# Fitting a nanobody to a helical patch on a rice PUM-HD protein

The surface this nanobody covered was built from helices, with hydrophobic side chains lying among polar and charged ones. It belongs to a PUM-HD domain-containing protein from Oryza, the rice genus.

Target sequence: MMVMRLKGLMVMMSCQKYGSNVIEKCLTFGSIHDRLVIAADITGAGEDQILMMMMDEHGNYMIQKMLETIADEWVVDLIVTVVNRNFFRLIHNIHGRHVLARLQIMLAARERRRLLALLTPPLDYMG

Starting nanobody: EVQLVESGGGVVQPGGSLRLSCVASRITIRNSFMAWYRQTPGNQRDWLATILIAGGIRYADSVKGRFTVSRDNAKNTVYLQMNSLRPEDTALYYCRDALGDYWGQGTLVTVSS

Modelled complex:
């Protein structure tokens, strides 16, 4: 199983030209289990490694792809924590700014969906 | 286009307080990285504070404990509460949308006895 053989190497692989293509395809086309193994490896690597990935020319796309393909709240919360703690470095790094922009868009879209659900009346109107 | 309009500047004695406002249009501040800067003549703009997503806030050491940033999403407005003002806080104060690189026109704060 290819993803299990790469366990412990996901951050390094995500920051390389060929490795990032492999990780991206696993996130996009892989099973739910493959995605969770990748996410667990990246999120478990520690804040410094996640930050390095966000500022890497390949790794920043892998962070964005992980956020797109994995909806779990705890993953998003961890990435938000890393971003908030390291904002100054990220906002002044061209690759980091891509992660900030994607996260802002994703959170705004979630808020819009939540607000629409609260504002949409039931279809059974008495009227 | 995006517009940021600061207000609330004025003249205040040392030790006084002011609250600045930054009203945004054509962007939603709810999930934006909004920041405050200030500038004295002949110098670069100094970063003061940034409101982050999910409630995070960062402050420059020079103003930590004296300045507080907040936002009112319903009014699409960011605030800078400035307490214990000093003469060195005299400056033109700007708000900024950090990702979009949009700046306001600034509001002048003068701290003098």
């Amino acid at each position: 199983m290819m993803v299990m053989r790469l366990k412990g190497l996901m951050v390094m692989m995500s920051c390389q030209k060929y490795g990032s293509n492999v990780i991206e395809k696993c996130l996009t086309f892989g099973s739910i289990h493959d995605r969770l193994v990748i996410a667990a490896d990246i999120t478990g690597a520690g804040e410094d490694q996640i930050l390095m990935m966000m500022m890497d020319e390949h790794g920043n796309y892998m962070i964005q792809k992980m956020l797109e393909t994995i909806a779990d709240e705890w993953v998003v919360d961890l990435i938000v924590t890393v971003v908030n703690r390291n904002f100054f470095r990220l906002i002044h790094n061209i690759h980091g700014r891509h992660v900030l922009a994607r996260l802002q868009i994703m959170l705004a879209a979630r808020e819009r969906r939540r607000l629409l659900a609260l504002l949409t009346p039931p279809l059974d109107y008495m009227g | 286009e995006v517009q940021l309009v600061e207000s609330g500047g004025g003249v205040v004695q040392p030790g006084g307080s002011l609250r600045l406002s930054c009203v945004a249009s054509r962007i939603t501040i709810r999930n934006s990285f909004m920041a405050w800067y200030r500038q004295t003549p002949g110098n670069q703009r100094d970063w003061l504070a940034t409101i982050l997503i999910a409630g995070g806030i960062r402050y420059a050491d020079s103003v930590k404990g004296r300045f507080t940033v907040s936002r009112d999403n319903a009014k699409n407005t960011v605030y800078l509460q400035m307490n214990s003002l000093r003469p060195e806080d005299t400056a033109l104060y700007y708000c900024r949308d950090a990702l979009g690189d949009y700046w306001g026109q600034g509001t002048l704060v003068t701290v003098s006895s």

Each design added mutations to the best design so far and was compared with it. All structures and effects here are computational predictions, judged at the binding interface, and none was measured. Mutated residues always belong to the nanobody, numbered sequentially rather than by an antibody scheme.

## Leu52 to Ile and Gly56 to Asp

In CDR2, Leu52 rested against the target's Asn84 and Phe87, while Gly56 only grazed Asn84. The pair was predicted to be harmless but no improvement, and was not kept. Ile52 reached the same partners and Asp56 found no steady one. The nanobody's Ile53 picked up the target's Val83, without evident benefit.

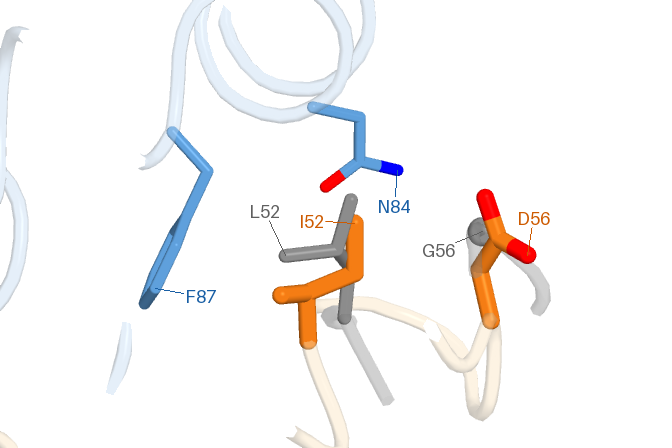
Leu52 to Ile and Gly56 to Asp near Asn84 and Phe87, with old side chains gray, new ones orange and target residues blue. Dashes in these pictures mark polar contacts in a single prediction; a bond that most other predictions lack is treated as absent in the text.

## Ser32 to Ala

Ser32, in CDR1, made a hydrogen bond to the target's Gln104. Removing its hydroxyl was predicted to make little difference, so serine stayed. Alanine only brushed Gln104, suggesting that the bond contributed little.

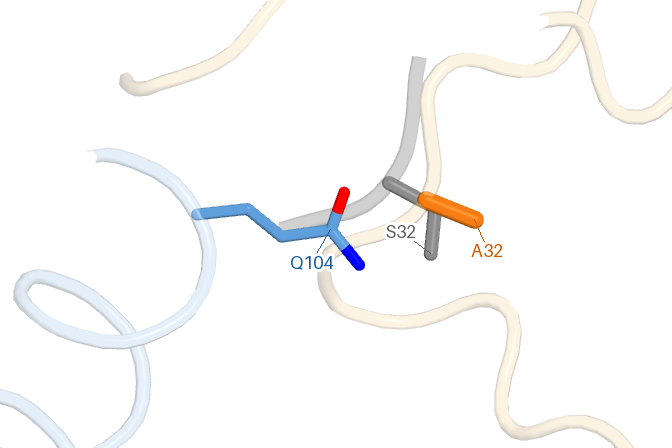
Ser32 to Ala beside the target's Gln104.

## Asn31 to Phe

Asn31, also in CDR1, lightly touched the target's Gln104, Leu107, Ala108 and Glu111. Predicted stability stayed about level, and the mutation was set aside. The ring lay against Leu107, Ala108 and Glu111, and its backbone hydrogen-bonded to Gln104, but the extra contact brought no clear gain.

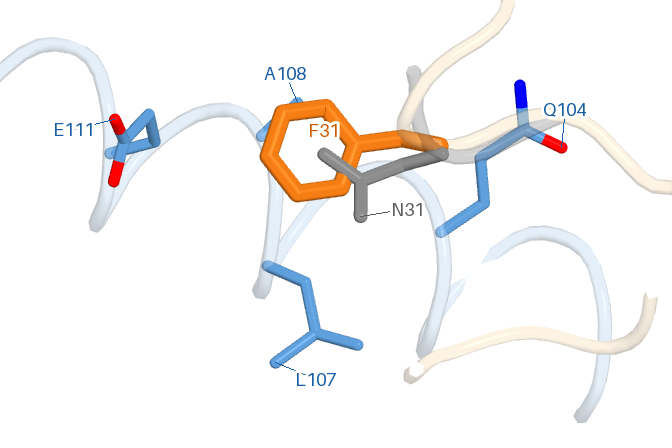
Asn31 to Phe with the target's Gln104, Leu107, Ala108 and Glu111.

## Arg58 to Gln

Arg58 of CDR2 hydrogen-bonded to the backbone of the target's Arg85. The swap was predicted to be neutral and was dropped. Glutamine merely skimmed the target's Asn84, Arg85, Phe87 and Phe88, so that bond seemed dispensable too.

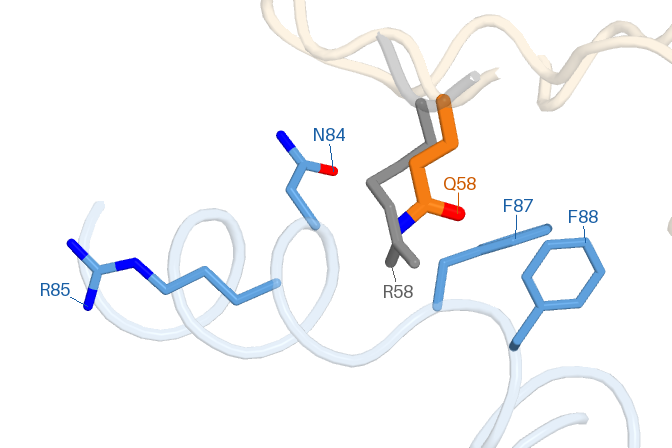
Arg58 to Gln near the target's Asn84, Arg85, Phe87 and Phe88.

## Phe33 to Ser and Ala98 to Arg

Phe33 of CDR1 sat against the target's Phe87 and Leu100, and Ala98 of CDR3 against its Ile91. These mutations were predicted to destabilize the complex severely, and the nanobody could no longer be placed with confidence. Losing a ring and bringing a charge to a hydrophobic surface could each have been responsible.

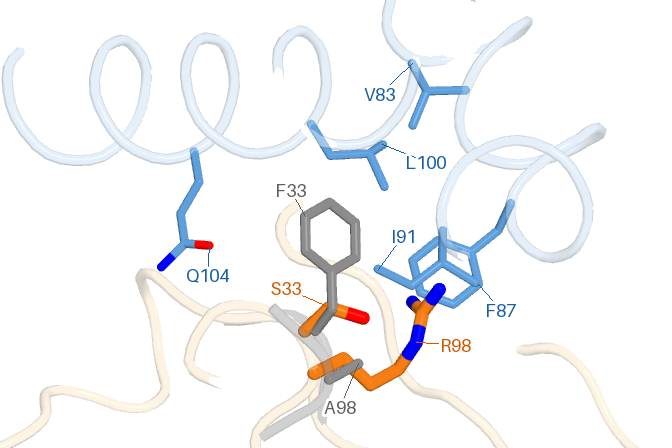
Phe33 to Ser and Ala98 to Arg, overlaid on the earlier pose, near the target's Phe87, Ile91 and Leu100.

## Asn31 to Phe and Ile53 to Leu

Asn31 still made only glancing contacts. Ile53, in CDR2, nestled against the target's Val80, Leu103 and Leu107, with a backbone hydrogen bond to Asn84. The combination was predicted to stabilize the complex and became the best design so far.

Phe31 again covered Leu107, Ala108 and Glu111, while Leu53 kept isoleucine's partners. Since Phe31 alone had been neutral, the gain may have come from leucine's different branching, or from both residues fitting around Leu107 together.

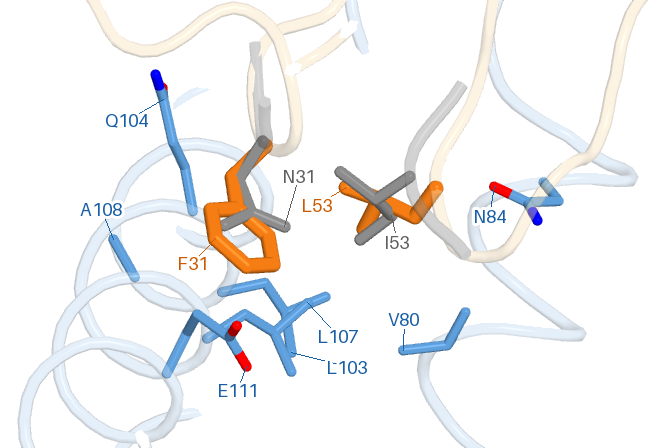
Asn31 to Phe and Ile53 to Leu near the target's Val80, Asn84, Leu103 and Leu107.

## Ala54 to Tyr

Ala54, in CDR2, scarcely reached the target's Val80. Tyrosine was predicted to be helpful and was carried forward. Its ring packed against Val80, probably burying hydrophobic surface that a methyl group had left open.

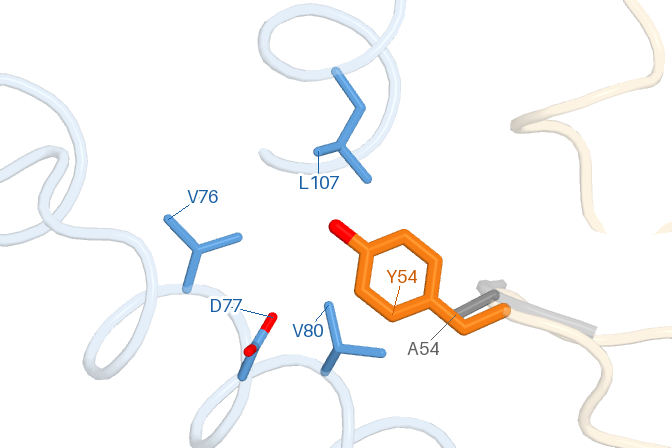
Ala54 to Tyr with the target's Val76, Asp77, Val80 and Leu107.

## Tyr54 to Glu and Leu99 to Ile

Tyr54 covered the target's Val80. Leu99, in CDR3, lay among its Ile91, Arg97, Leu100 and Ala101, with a backbone hydrogen bond to Arg97. The prediction for this pair was harmful, and both were discarded.

Glu54 kept Val80 and formed a salt bridge with the target's Arg110, but Ile99 no longer packed against Ile91 or Arg97. The nanobody's Ala98 gained a backbone bond to Arg97, while Phe31 and Ser32 lost bonds to Gln104. The new polar contacts apparently could not offset the losses.

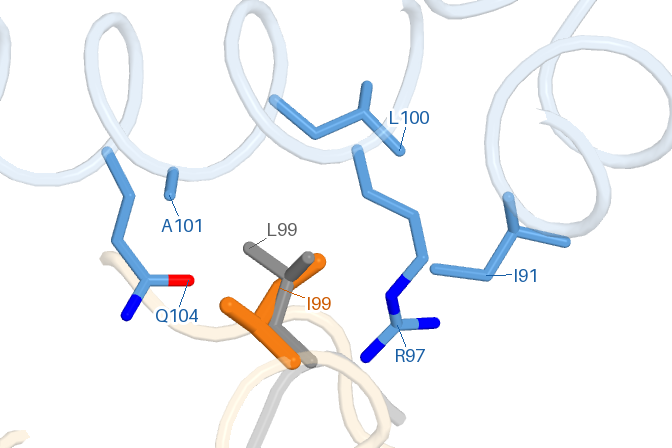
Leu99 to Ile among the target's Ile91, Arg97, Leu100 and Ala101.

## Arg58 to Gln alongside Phe31, Leu53 and Tyr54

In the best design so far, Arg58 bonded to the backbone of the target's Asn84 and leaned on Phe88. Glutamine was again predicted to be harmless, with no gain, so arginine remained. Gln58 lost the bond but kept Phe88, which may have been enough.

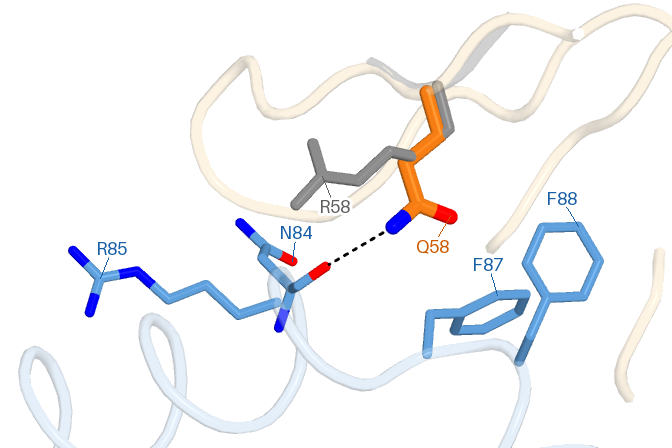
Arg58 to Gln beside the target's Asn84, Arg85 and Phe88.

## Ala98 to Met and Gly100 to Tyr

Within CDR3, Ala98 touched the target's Ile91 and Gly100 had no steady partner. Enlarging both was predicted to stabilize the complex, giving a new best design so far. Met98 reached the target's Phe87 as well as Ile91, and Tyr100 hydrogen-bonded to its Gln104. Either the added packing or the new bond could explain the gain.

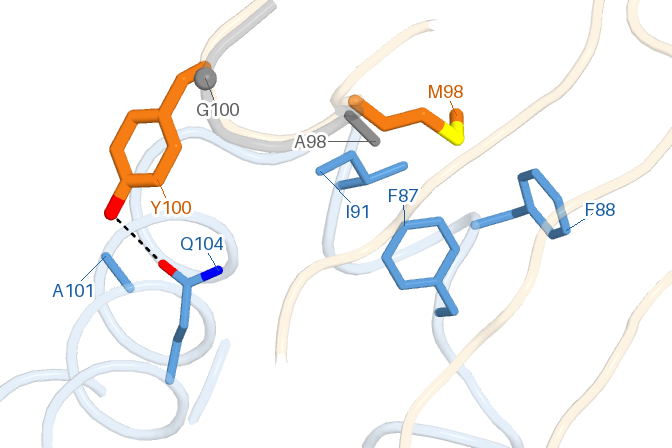
Ala98 to Met and Gly100 to Tyr near the target's Phe87, Ile91 and Gln104.

## Tyr54 to Thr and Arg58 to Lys

Tyr54 now both covered the target's Val80 and hydrogen-bonded to its Arg110, while Arg58 held Asn84 and Phe88. This design was predicted to destabilize the complex and was dropped.

Thr54 only grazed Val80 and Asn84, Lys58 kept just Phe88, and the nanobody's Phe33 lost the target's Val83. Given that position 58 had tolerated glutamine, the missing tyrosine was the likelier cause.

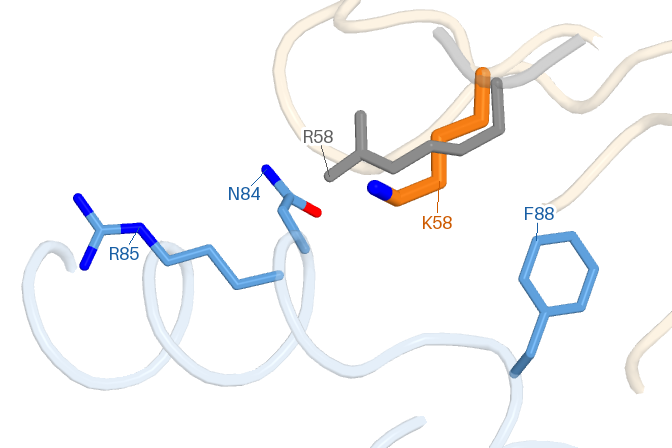
Arg58 to Lys near the target's Asn84, Arg85 and Phe88.

## Tyr54 to Gly and Tyr100 to Leu

Tyr54 engaged the target's Val80 and Arg110, and Tyr100 its Gln104. Replacing both was predicted to be very harmful. Neither new residue made steady contact, presumably because glycine has no side chain to offer and leucine has no hydroxyl for Gln104.

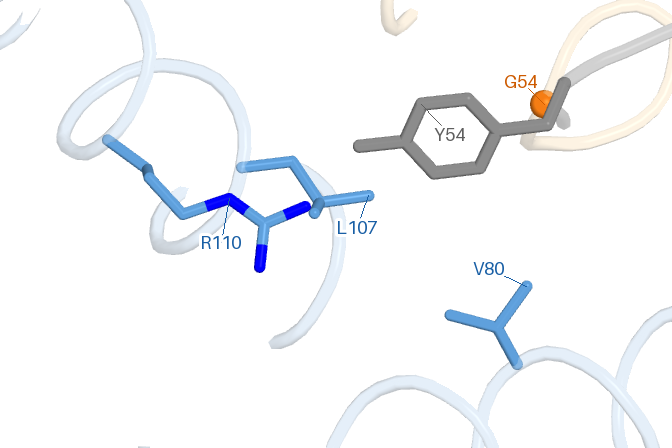
Tyr54 to Gly with the target's Val80, Leu107 and Arg110.

## Phe33 to Leu and Tyr54 to His

Phe33 spanned the target's Val83, Phe87 and Leu100, with Tyr54 still at Val80 and Arg110. A large destabilization was predicted. Leu33 lost Val83, His54 lost the Arg110 bond, and the nanobody's Leu53 came off Val80. Smaller side chains probably loosened the fit, though their effects could not be separated.

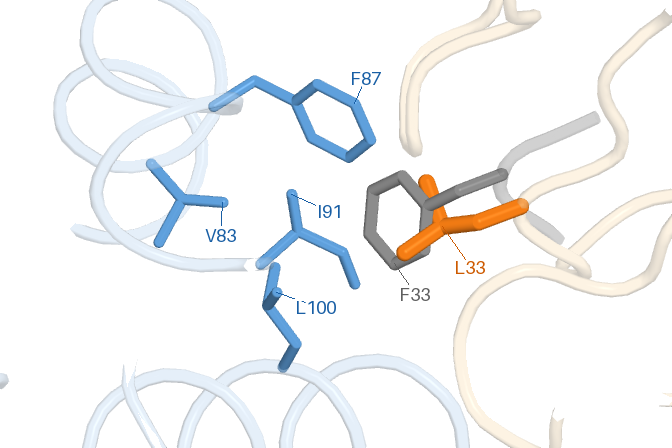
Phe33 to Leu among the target's Val83, Phe87, Ile91 and Leu100.

## Phe33 to Arg

This time only Phe33 changed, at its seat on the target's Val83, Phe87 and Leu100. Arginine was predicted to be highly harmful, and no reliable binding arrangement emerged. Trading an aromatic ring for a charge likely suited this hydrophobic patch poorly.

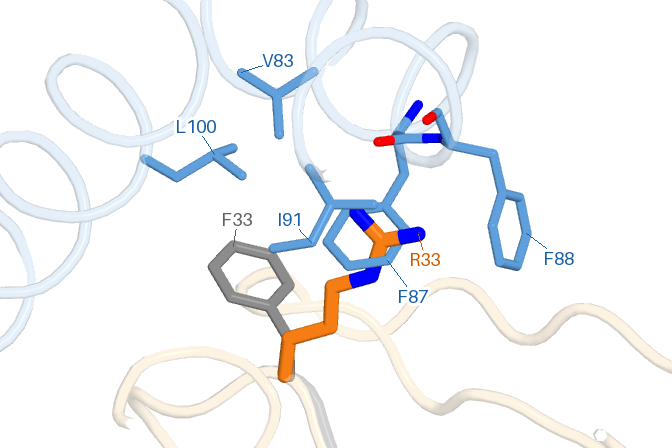
Phe33 to Arg, overlaid on the earlier pose, near the target's Val83, Phe87 and Leu100.

## Leu52 to Phe and Tyr54 to Leu

Leu52 lay on the target's Asn84 and Phe87, and Tyr54 linked its Val80 and Arg110. Together, the mutations were predicted to destabilize the complex greatly.

Phe52 kept its partners, but Leu54 held only Val80. The nanobody's Leu53 lost Val80, and its Arg30 stopped packing against Glu111 and sat near the like-charged target Arg114. The bulkier residue 52, the lost tyrosine or both may have shifted the fit.

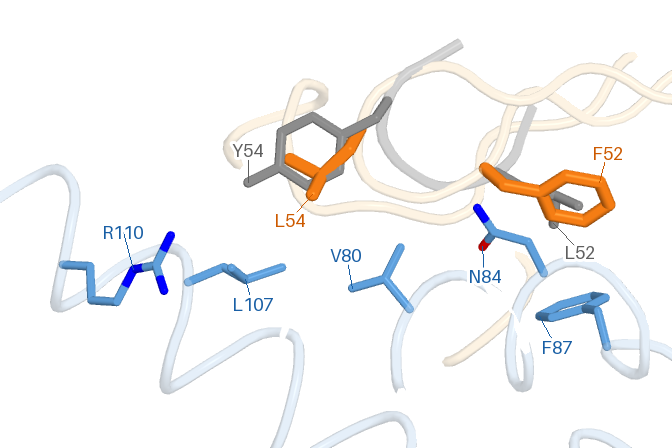
Leu52 to Phe and Tyr54 to Leu near the target's Val80, Asn84, Phe87 and Arg110.

## Met98 to Gln

Met98 touched the target's Phe87 and Ile91. Glutamine was predicted to leave stability essentially unchanged, so methionine stayed. Gln98 kept only Phe87, suggesting that contact with Ile91 from this position was not essential.

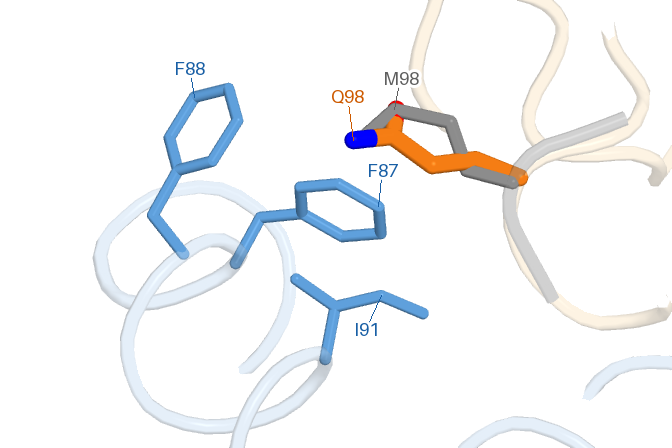
Met98 to Gln beside the target's Phe87, Phe88 and Ile91.

## What this target wants

The best design overall carried Phe31, Leu53, Tyr54, Met98 and Tyr100. Its interface was modelled with confidence, and it was predicted to form a far more stable complex than the starting nanobody.

Final nanobody: EVQLVESGGGVVQPGGSLRLSCVASRITIRFSFMAWYRQTPGNQRDWLATILLYGGIRYADSVKGRFTVSRDNAKNTVYLQMNSLRPEDTALYYCRDMLYDYWGQGTLVTVSS

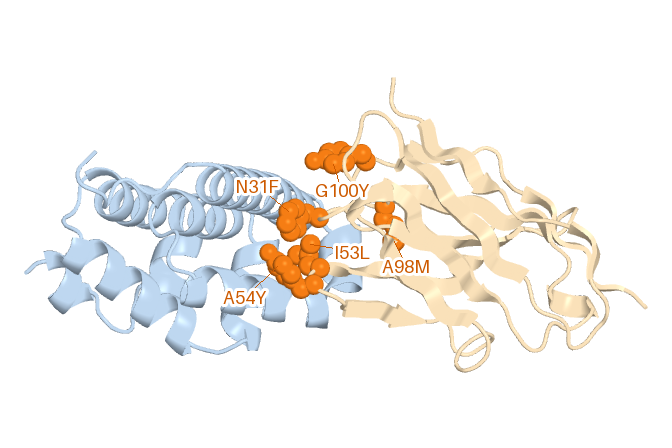
The final complex, with the target pale blue, the nanobody pale orange and the mutated side chains as orange spheres.

The predictions favor hydrophobic packing supported by tyrosines. On the nanobody, that means Phe33 against the target's Val83, Phe87 and Leu100, and Leu53 against Val80, Leu103 and Leu107, partnered by Phe31 over Leu107 and Ala108. Tyr54 suits a spot where a ring can cover Val80 while a hydroxyl reaches Arg110.

In CDR3, they favor Leu99 by the target's Ile91 and Leu100, a longer uncharged residue at 98 to reach Phe87, and Tyr100 facing Gln104, though none of these was tested alone against its original alternative. Nanobody positions 32 and 58 appear more forgiving.

The clearest thing to avoid is arginine in place of Phe33. Smaller residues at 33, any replacement of Tyr54, isoleucine at 99 and phenylalanine at 52 also appeared only in designs with worse predictions, but always alongside another mutation.